# Fitting a minibinder to a Wolbachia DUF7691 protein

This site on the DUF7691 domain-containing protein from Wolbachia mixes aromatic and aliphatic side chains with many charged ones. A binder has to cover the nonpolar surface while compensating the polar groups it takes out of water. All structures and binding outcomes here are computed predictions, and none comes from an assay.

Target sequence: MGIYVSSYAVRIEDLEKAIGSNDNHLYEEVSKVFDGDFGVKVNMALKDLIFNQPLHNHSADFYQYALEALCSYLGEGLHYRCDLKVGVTTDIVDNIFKSDFGLNVDIVETLISPQREQEFFSRLPISHDQCVCSGILDRSNLLSLQSQFTKIRITDSLLETLEASLNEEERNGTICSETSDKAEGYSLIADIKAHISYCVKSGFDLASFAY

Starting minibinder, 94 residues: MNLIELALDAAQEAFEKSGGGSLEDLFDFFNRFLRRFFRREYRRYRRARNGEDPEDEDEDEEPDYEAFPELNDREVNREFLKLNLEFRMALAQQ

The two are predicted to dock like this:
Amino acid sequence: MGIYVSSYAVRIEDLEKAIGSNDNHLYEEVSKVFDGDFGVKVNMALKDLIFNQPLHNHSADFYQYALEALCSYLGEGLHYRCDLKVGVTTDIVDNIFKSDFGLNVDIVETLISPQREQEFFSRLPISHDQCVCSGILDRSNLLSLQSQFTKIRITDSLLETLEASLNEEERNGTICSETSDKAEGYSLIADIKAHISYCVKSGFDLASFAY
Amino acid sequence: MNLIELALDAAQEAFEKSGGGSLEDLFDFFNRFLRRFFRREYRRYRRARNGEDPEDEDEDEEPDYEAFPELNDREVNREFLKLNLEFRMALAQQ
């Protein structure tokens, strides 16, 4: 079993206002995301957050899922294009950052380090121990990363060339190879750069969660 | 059929052709497949738009998701979150 990192374009100020807001309409809209048995537990955690009730003894996972749902509703989810598998795609990405772009990037630490987590929860009107693996990149952090990434230029033509070198099984993700790792890593770096630029342009922060 | 349904149908067909696997294998496969699928769809969309104005055409541009509303659509993103969380919950029951 692996751990993944998902990210959301969201204004932390909107999260700040939502948590403890007692907003019934917000709760009704956000809780529609979840179905089934585990959905009930996530919605109980969501209720604790929105209505500023004493946190029940729910697992940190359900509070994290509730926060992710808030981020998705108040902002935009980026996870389906840029989810990173820790120790697999993060290694591919970090290696290419270094070998091809001369950047010493640890993408996991960039998104969800203890400092990123501390900054995230310092803005929210909740007190939550380190049971939630998350992080926030505010506008200042995003501008710094955007500046760092200006020397990276990964175009649609380059991505298409890399994908054209894959056979069907590599292209479908059935097998992995050095060739498919390069194509995937370049695609992920292009998406990371584009998402950071999108957040800067649109006035979003970037909230990330490990799961 | 919206883009998410198309992507999920294609991913499921490819996974079945590969011989399948565990639920975790399916999750890993879907993650890899969907990312590559949406990248290809974005390029197709981009090229179709650029064909309307030859002077603005630039085949060698970097990805820019602001101008591709199908991938930045809030309803599409919410549906993807729902599917992703349902997958996480199914894995937790294993």

Each mutant is compared with its parent sequence, the best design up to that point. Substitutions always refer to the binder.

## Phe29Pro, Arg46Pro, Asp60Ser and Leu71Phe

The Phe29Pro, Arg46Pro, Asp60Ser and Leu71Phe mutant is predicted to bind far less avidly than the parent sequence. In the parent, binder Phe29 rests on target Asn172 and Gly173, and binder Arg46 pairs with target Asp156. In the binder's long loop, Asp60 is peripheral and Leu71 lies against target Tyr80.

The mutant cannot be placed reliably. Prolines in helix 2 probably disrupt its backbone hydrogen bonding, though no substitution is tested alone.

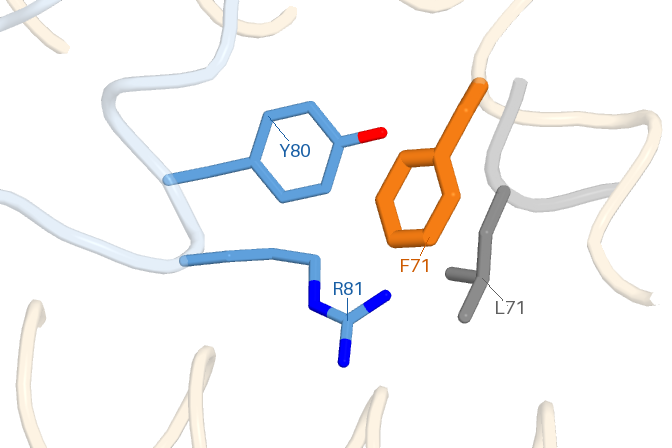
Leu71Phe near target Tyr80 and Arg81, with the old side chain gray, the new one orange and target residues blue. These views use one predicted model apiece and draw its polar contacts as dashes; only those that persist from model to model count as bonds in the text.

## Asn84Glu

Asn84Glu is computed to be binding-neutral and is not kept. On helix 3, binder Asn84 only grazes target His79, Asp83 and Tyr211. Glutamate brings a negative charge near target Asp83, apparently at little cost in so loose a contact.

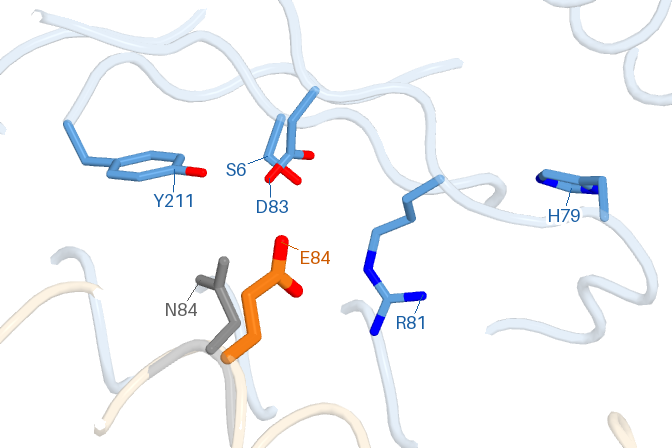
Asn84Glu beside target His79, Asp83 and Tyr211.

## Ala14Gly and Glu24Phe

With Ala14Gly and Glu24Phe, interaction with the target is expected to be disfavoured. Binder Glu24 lies against target Met1 and hydrogen-bonds to the Gly2 backbone; phenylalanine exchanges these for contact with target Ile3. Binder position 14 hardly reaches the target either way. The lost hydrogen bond could be responsible, as could glycine loosening helix 1.

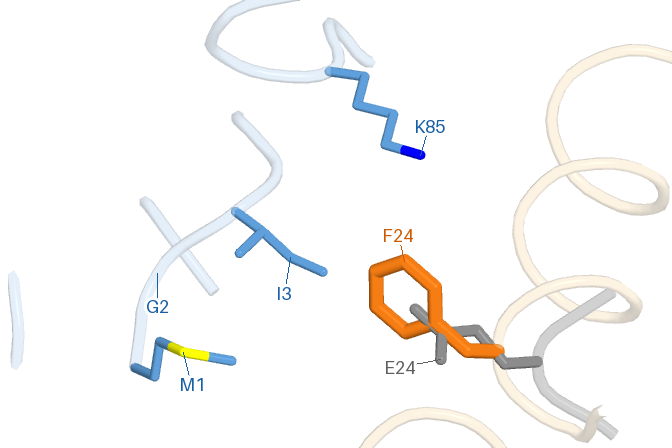
Glu24Phe beside target Met1, Gly2, Ile3 and Lys85.

## Arg35Glu, Glu61Met, Glu66Asp and Lys82Leu

The Arg35Glu, Glu61Met, Glu66Asp and Lys82Leu mutant is predicted to bind much less avidly than its parent. Binder Arg35, Glu66 and Lys82 originally form salt bridges with target Glu184, Lys201 and Asp35, respectively, while binder Glu61 meets target Asp156 backbone to backbone.

No dependable complex emerges. Charge reversal next to target Glu184 is an obvious suspect, but its effect cannot be separated from the others.

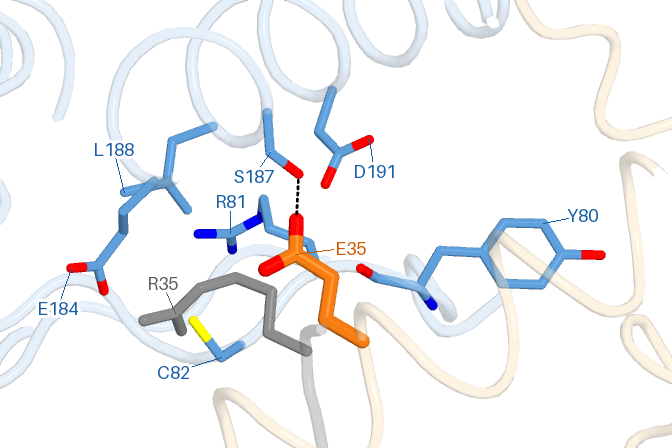
Arg35Glu among target Arg81, Glu184, Leu188 and Asp191.

## Leu85Phe

Leu85Phe is a predicted gain for binding and enters the parent sequence. On helix 3, binder Leu85 contacts target Phe34 and Tyr65. Phenylalanine keeps these neighbours and also reaches target Val33 and Glu68. The larger ring probably fills this partly aromatic surface more completely.

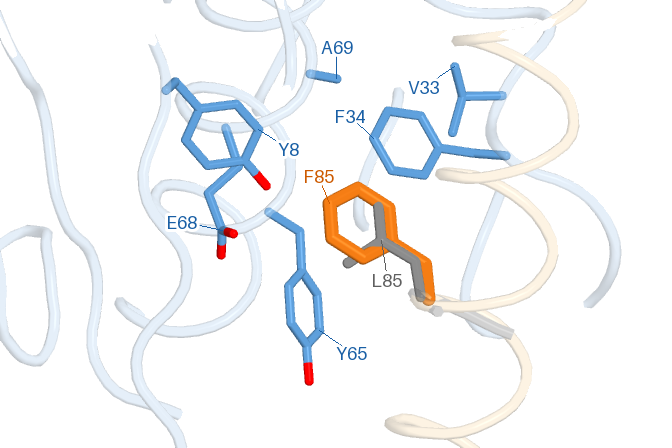
Leu85Phe against target Val33, Phe34, Tyr65 and Glu68.

## Phe38Tyr, Glu61Gln, Phe85Arg and Arg88Tyr

With Phe38Tyr, Glu61Gln, Phe85Arg and Arg88Tyr, the modelled interaction is essentially unaffected, so the parent stands. Binder Tyr38 stays on target Tyr80 and adds a hydrogen bond to target Arg81. Binder Gln61 preserves the main-chain bond to target Asp156.

On helix 3, the salt bridge to target Glu68 changes hands. Binder Tyr88 gives it up and bonds to the backbone of target Tyr211. Binder Arg85 takes it over while lying along target Phe34, Phe38 and Tyr65. This compensation may explain why the ring at 85 is dispensable here.

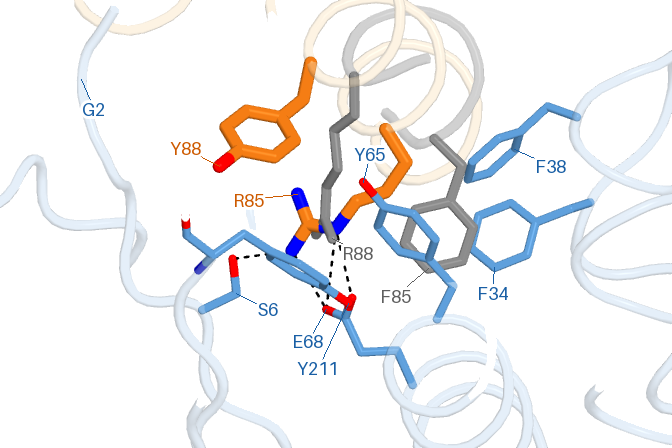
Phe85Arg and Arg88Tyr near target Phe34, Tyr65, Glu68 and Tyr211.

## Met89Phe

The Met89Phe mutant is expected to bind about as well as the parent, which is retained. Either side chain leans from helix 3 onto target Phe38, so this contact seems to accept a flexible nonpolar chain as readily as a ring.

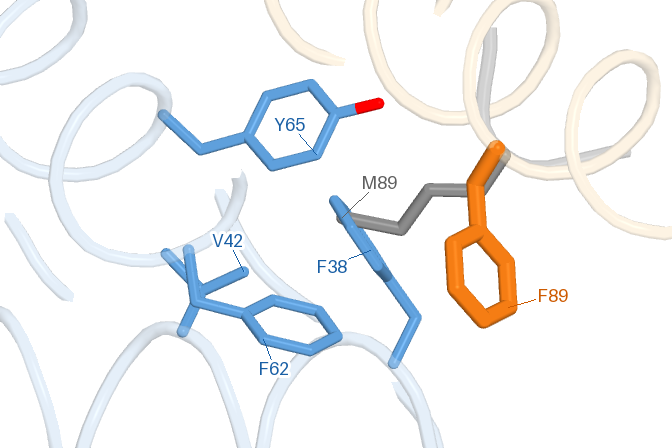
Met89Phe near target Phe38, Phe62 and Tyr65.

## Asn72Asp, Asn77Arg, Asn84Gln and Met89Phe

Together, Asn72Asp, Asn77Arg, Asn84Gln and Met89Phe are a computed gain for binding, and all are carried forward. Binder Asn77 hydrogen-bonds to target His79, whereas arginine reaches the backbone of target Gly75, a natural use of its long, hydrogen-donating side chain.

Binder Asp72 has no persistent partner, binder Gln84 only brushes target His79, and binder Phe89 remains on target Phe38. Since Met89Phe alone is neutral, Arg77 is a plausible contributor, but this mutant does not isolate it.

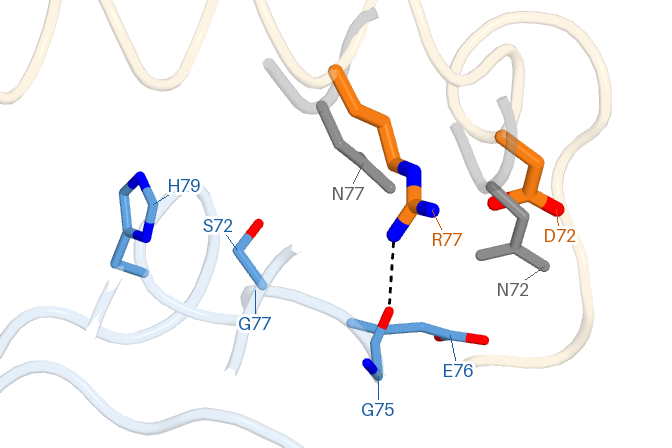
Asn77Arg and Asn72Asp near target Gly75, Glu76 and His79.

## Ser18Ala, Phe27Tyr, Tyr42Phe and Arg88Ala

With Ser18Ala, Phe27Tyr, Tyr42Phe and Arg88Ala, interaction is predicted to be strongly disfavoured. Shortening binder Arg88 removes its contact with target Tyr65 and its salt bridge to target Glu68, this time with no replacement arginine. Binder Tyr27 gains a hydrogen bond to target Asp83 but leaves target Tyr211. Binder Ala18 loses target Asn172, and binder position 42 makes no lasting contact in either form.

Leaving target Glu68 unpaired may be costly, although the other losses could share the blame.

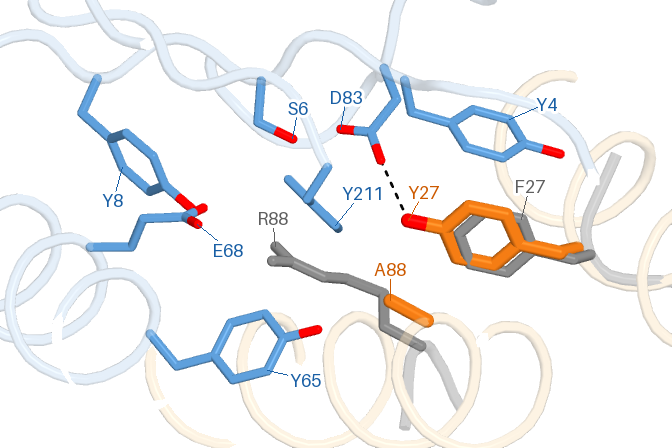
Arg88Ala and Phe27Tyr near target Tyr4, Tyr65, Glu68, Asp83 and Tyr211.

## Leu71Ile

The Leu71Ile mutant is modelled to bind much as the parent does and is set aside. This loop side chain shifts from target Tyr80 to His79, apparently an even trade.

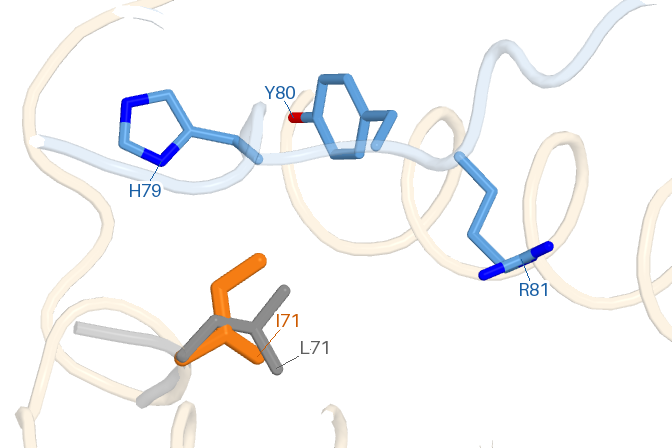
Leu71Ile beside target His79, Tyr80 and Arg81.

## Ala92Asn

Ala92Asn is predicted to be binding-neutral and is not adopted. Near the end of helix 3, both residues merely skim target Met1, so the added amide presumably has little to act on.

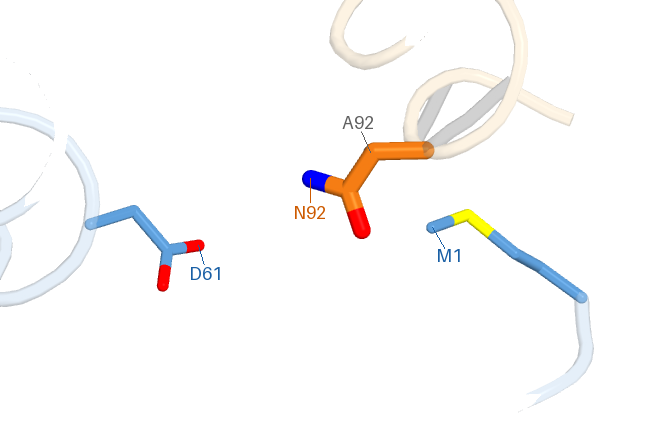
Ala92Asn near target Met1 and Asp61.

## Lys82Asn

With Lys82Asn, interaction is expected to be about unchanged, and the parent keeps lysine. The substitution gives up a salt bridge to target Asp35 but stays against target Val33 and hydrogen-bonds to its backbone. Either the new bond compensates or the salt bridge contributes little.

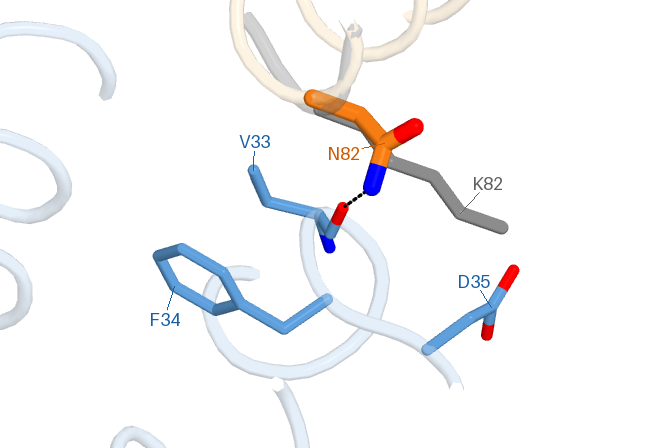
Lys82Asn beside target Val33, Phe34 and Asp35.

## Ser18Arg and Arg78Met

The Ser18Arg and Arg78Met mutant is predicted to bind more avidly and becomes the parent sequence. On helix 3, binder Arg78 pairs with target Glu29 but also approaches the positive target Lys32. Methionine sheds both charge interactions and settles against target Val33, Ala69, Ser72 and Tyr73, an uncharged patch that suits a flexible nonpolar chain.

On helix 1, binder Arg18 adds a hydrogen bond to the backbone of target Asn172. Either substitution, or both, could supply the gain.

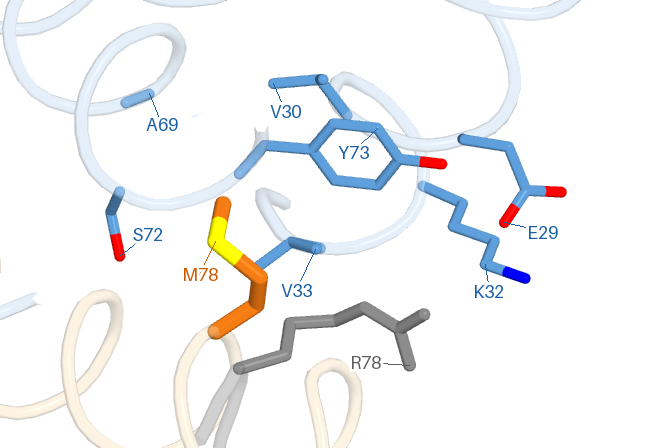
Arg78Met among target Glu29, Lys32, Val33, Ala69, Ser72 and Tyr73.

## Arg77Asp

Arg77Asp is a large computed loss for binding. In the parent, binder Arg77 hydrogen-bonds to the backbones of target Ser72 and Gly75 and lies against target Glu76. The mutant has no trustworthy docked arrangement. Aspartate cannot donate to those carbonyls and would bring negative charge near a glutamate, which probably explains why it fares so poorly where asparagine and arginine are accommodated.

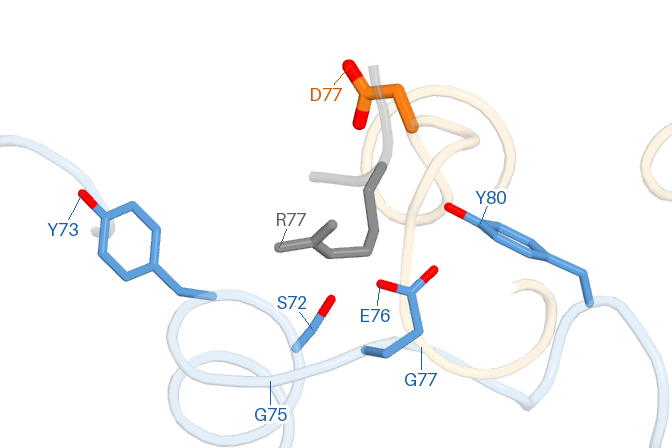
Arg77Asp, laid onto the parent's pose, near target Ser72, Gly75 and Glu76.

## Leu81Gln and Leu91Val

With Leu81Gln and Leu91Val, interaction is predicted to be disfavoured. Binder Leu81 sits against target Tyr8 and Ala69. Glutamine keeps the tyrosine contact but exchanges the alanine for a hydrogen bond to target Ser72, which may not repay the cost of desolvating an amide. Binder Val91 still touches target Met1, though valine's lower helix propensity could also matter.

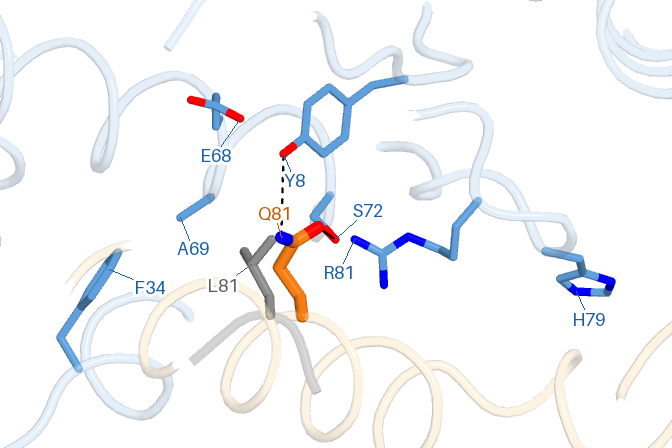
Leu81Gln among target Tyr8, Ala69 and Ser72.

## The resulting design

The best design carries Ser18Arg, Asn72Asp, Asn77Arg, Arg78Met, Asn84Gln, Leu85Phe and Met89Phe. It is predicted to bind far better than the starting sequence, with a confidently modelled interface.

Final sequence: MNLIELALDAAQEAFEKRGGGSLEDLFDFFNRFLRRFFRREYRRYRRARNGEDPEDEDEDEEPDYEAFPELDDREVRMEFLKLQFEFRFALAQQ

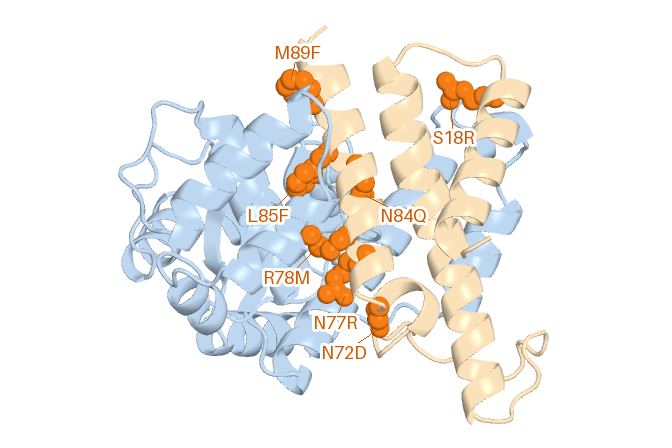
The final complex, with the target pale blue, the binder pale orange and side chains that differ from the start as orange spheres.

## What this target wants

The predictions favour a largely nonpolar face on binder helix 3, with Met78, Leu81 and Phe85 covering the surface around target Val33, Phe34, Tyr65 and Ala69. At binder position 85, phenylalanine outperforms leucine, while 89 takes methionine or phenylalanine. Beside this face, they favour a hydrogen-bond donor such as arginine at binder position 77, and an arginine facing target Glu68, supplied from 88 or, with accompanying substitutions, from 85.

On binder helix 2, the model pairs Arg35, Arg36, Arg39, Arg43 and Arg46 with the acidic surface formed by target Asp156, Glu160, Glu184 and Asp191. Binder Glu24 and Asp28 meet target Lys85, and binder Phe27 covers target Tyr4 and Tyr211, although none of these is tested singly.

Binder positions 71, 82, 84 and 92 tolerate the single substitutions tried. The predictions argue most directly against aspartate at 77. Combined mutants also suggest avoiding proline in helix 2, charge reversal at 35, phenylalanine at 24, a polar residue at 81 and leaving target Glu68 without a partner.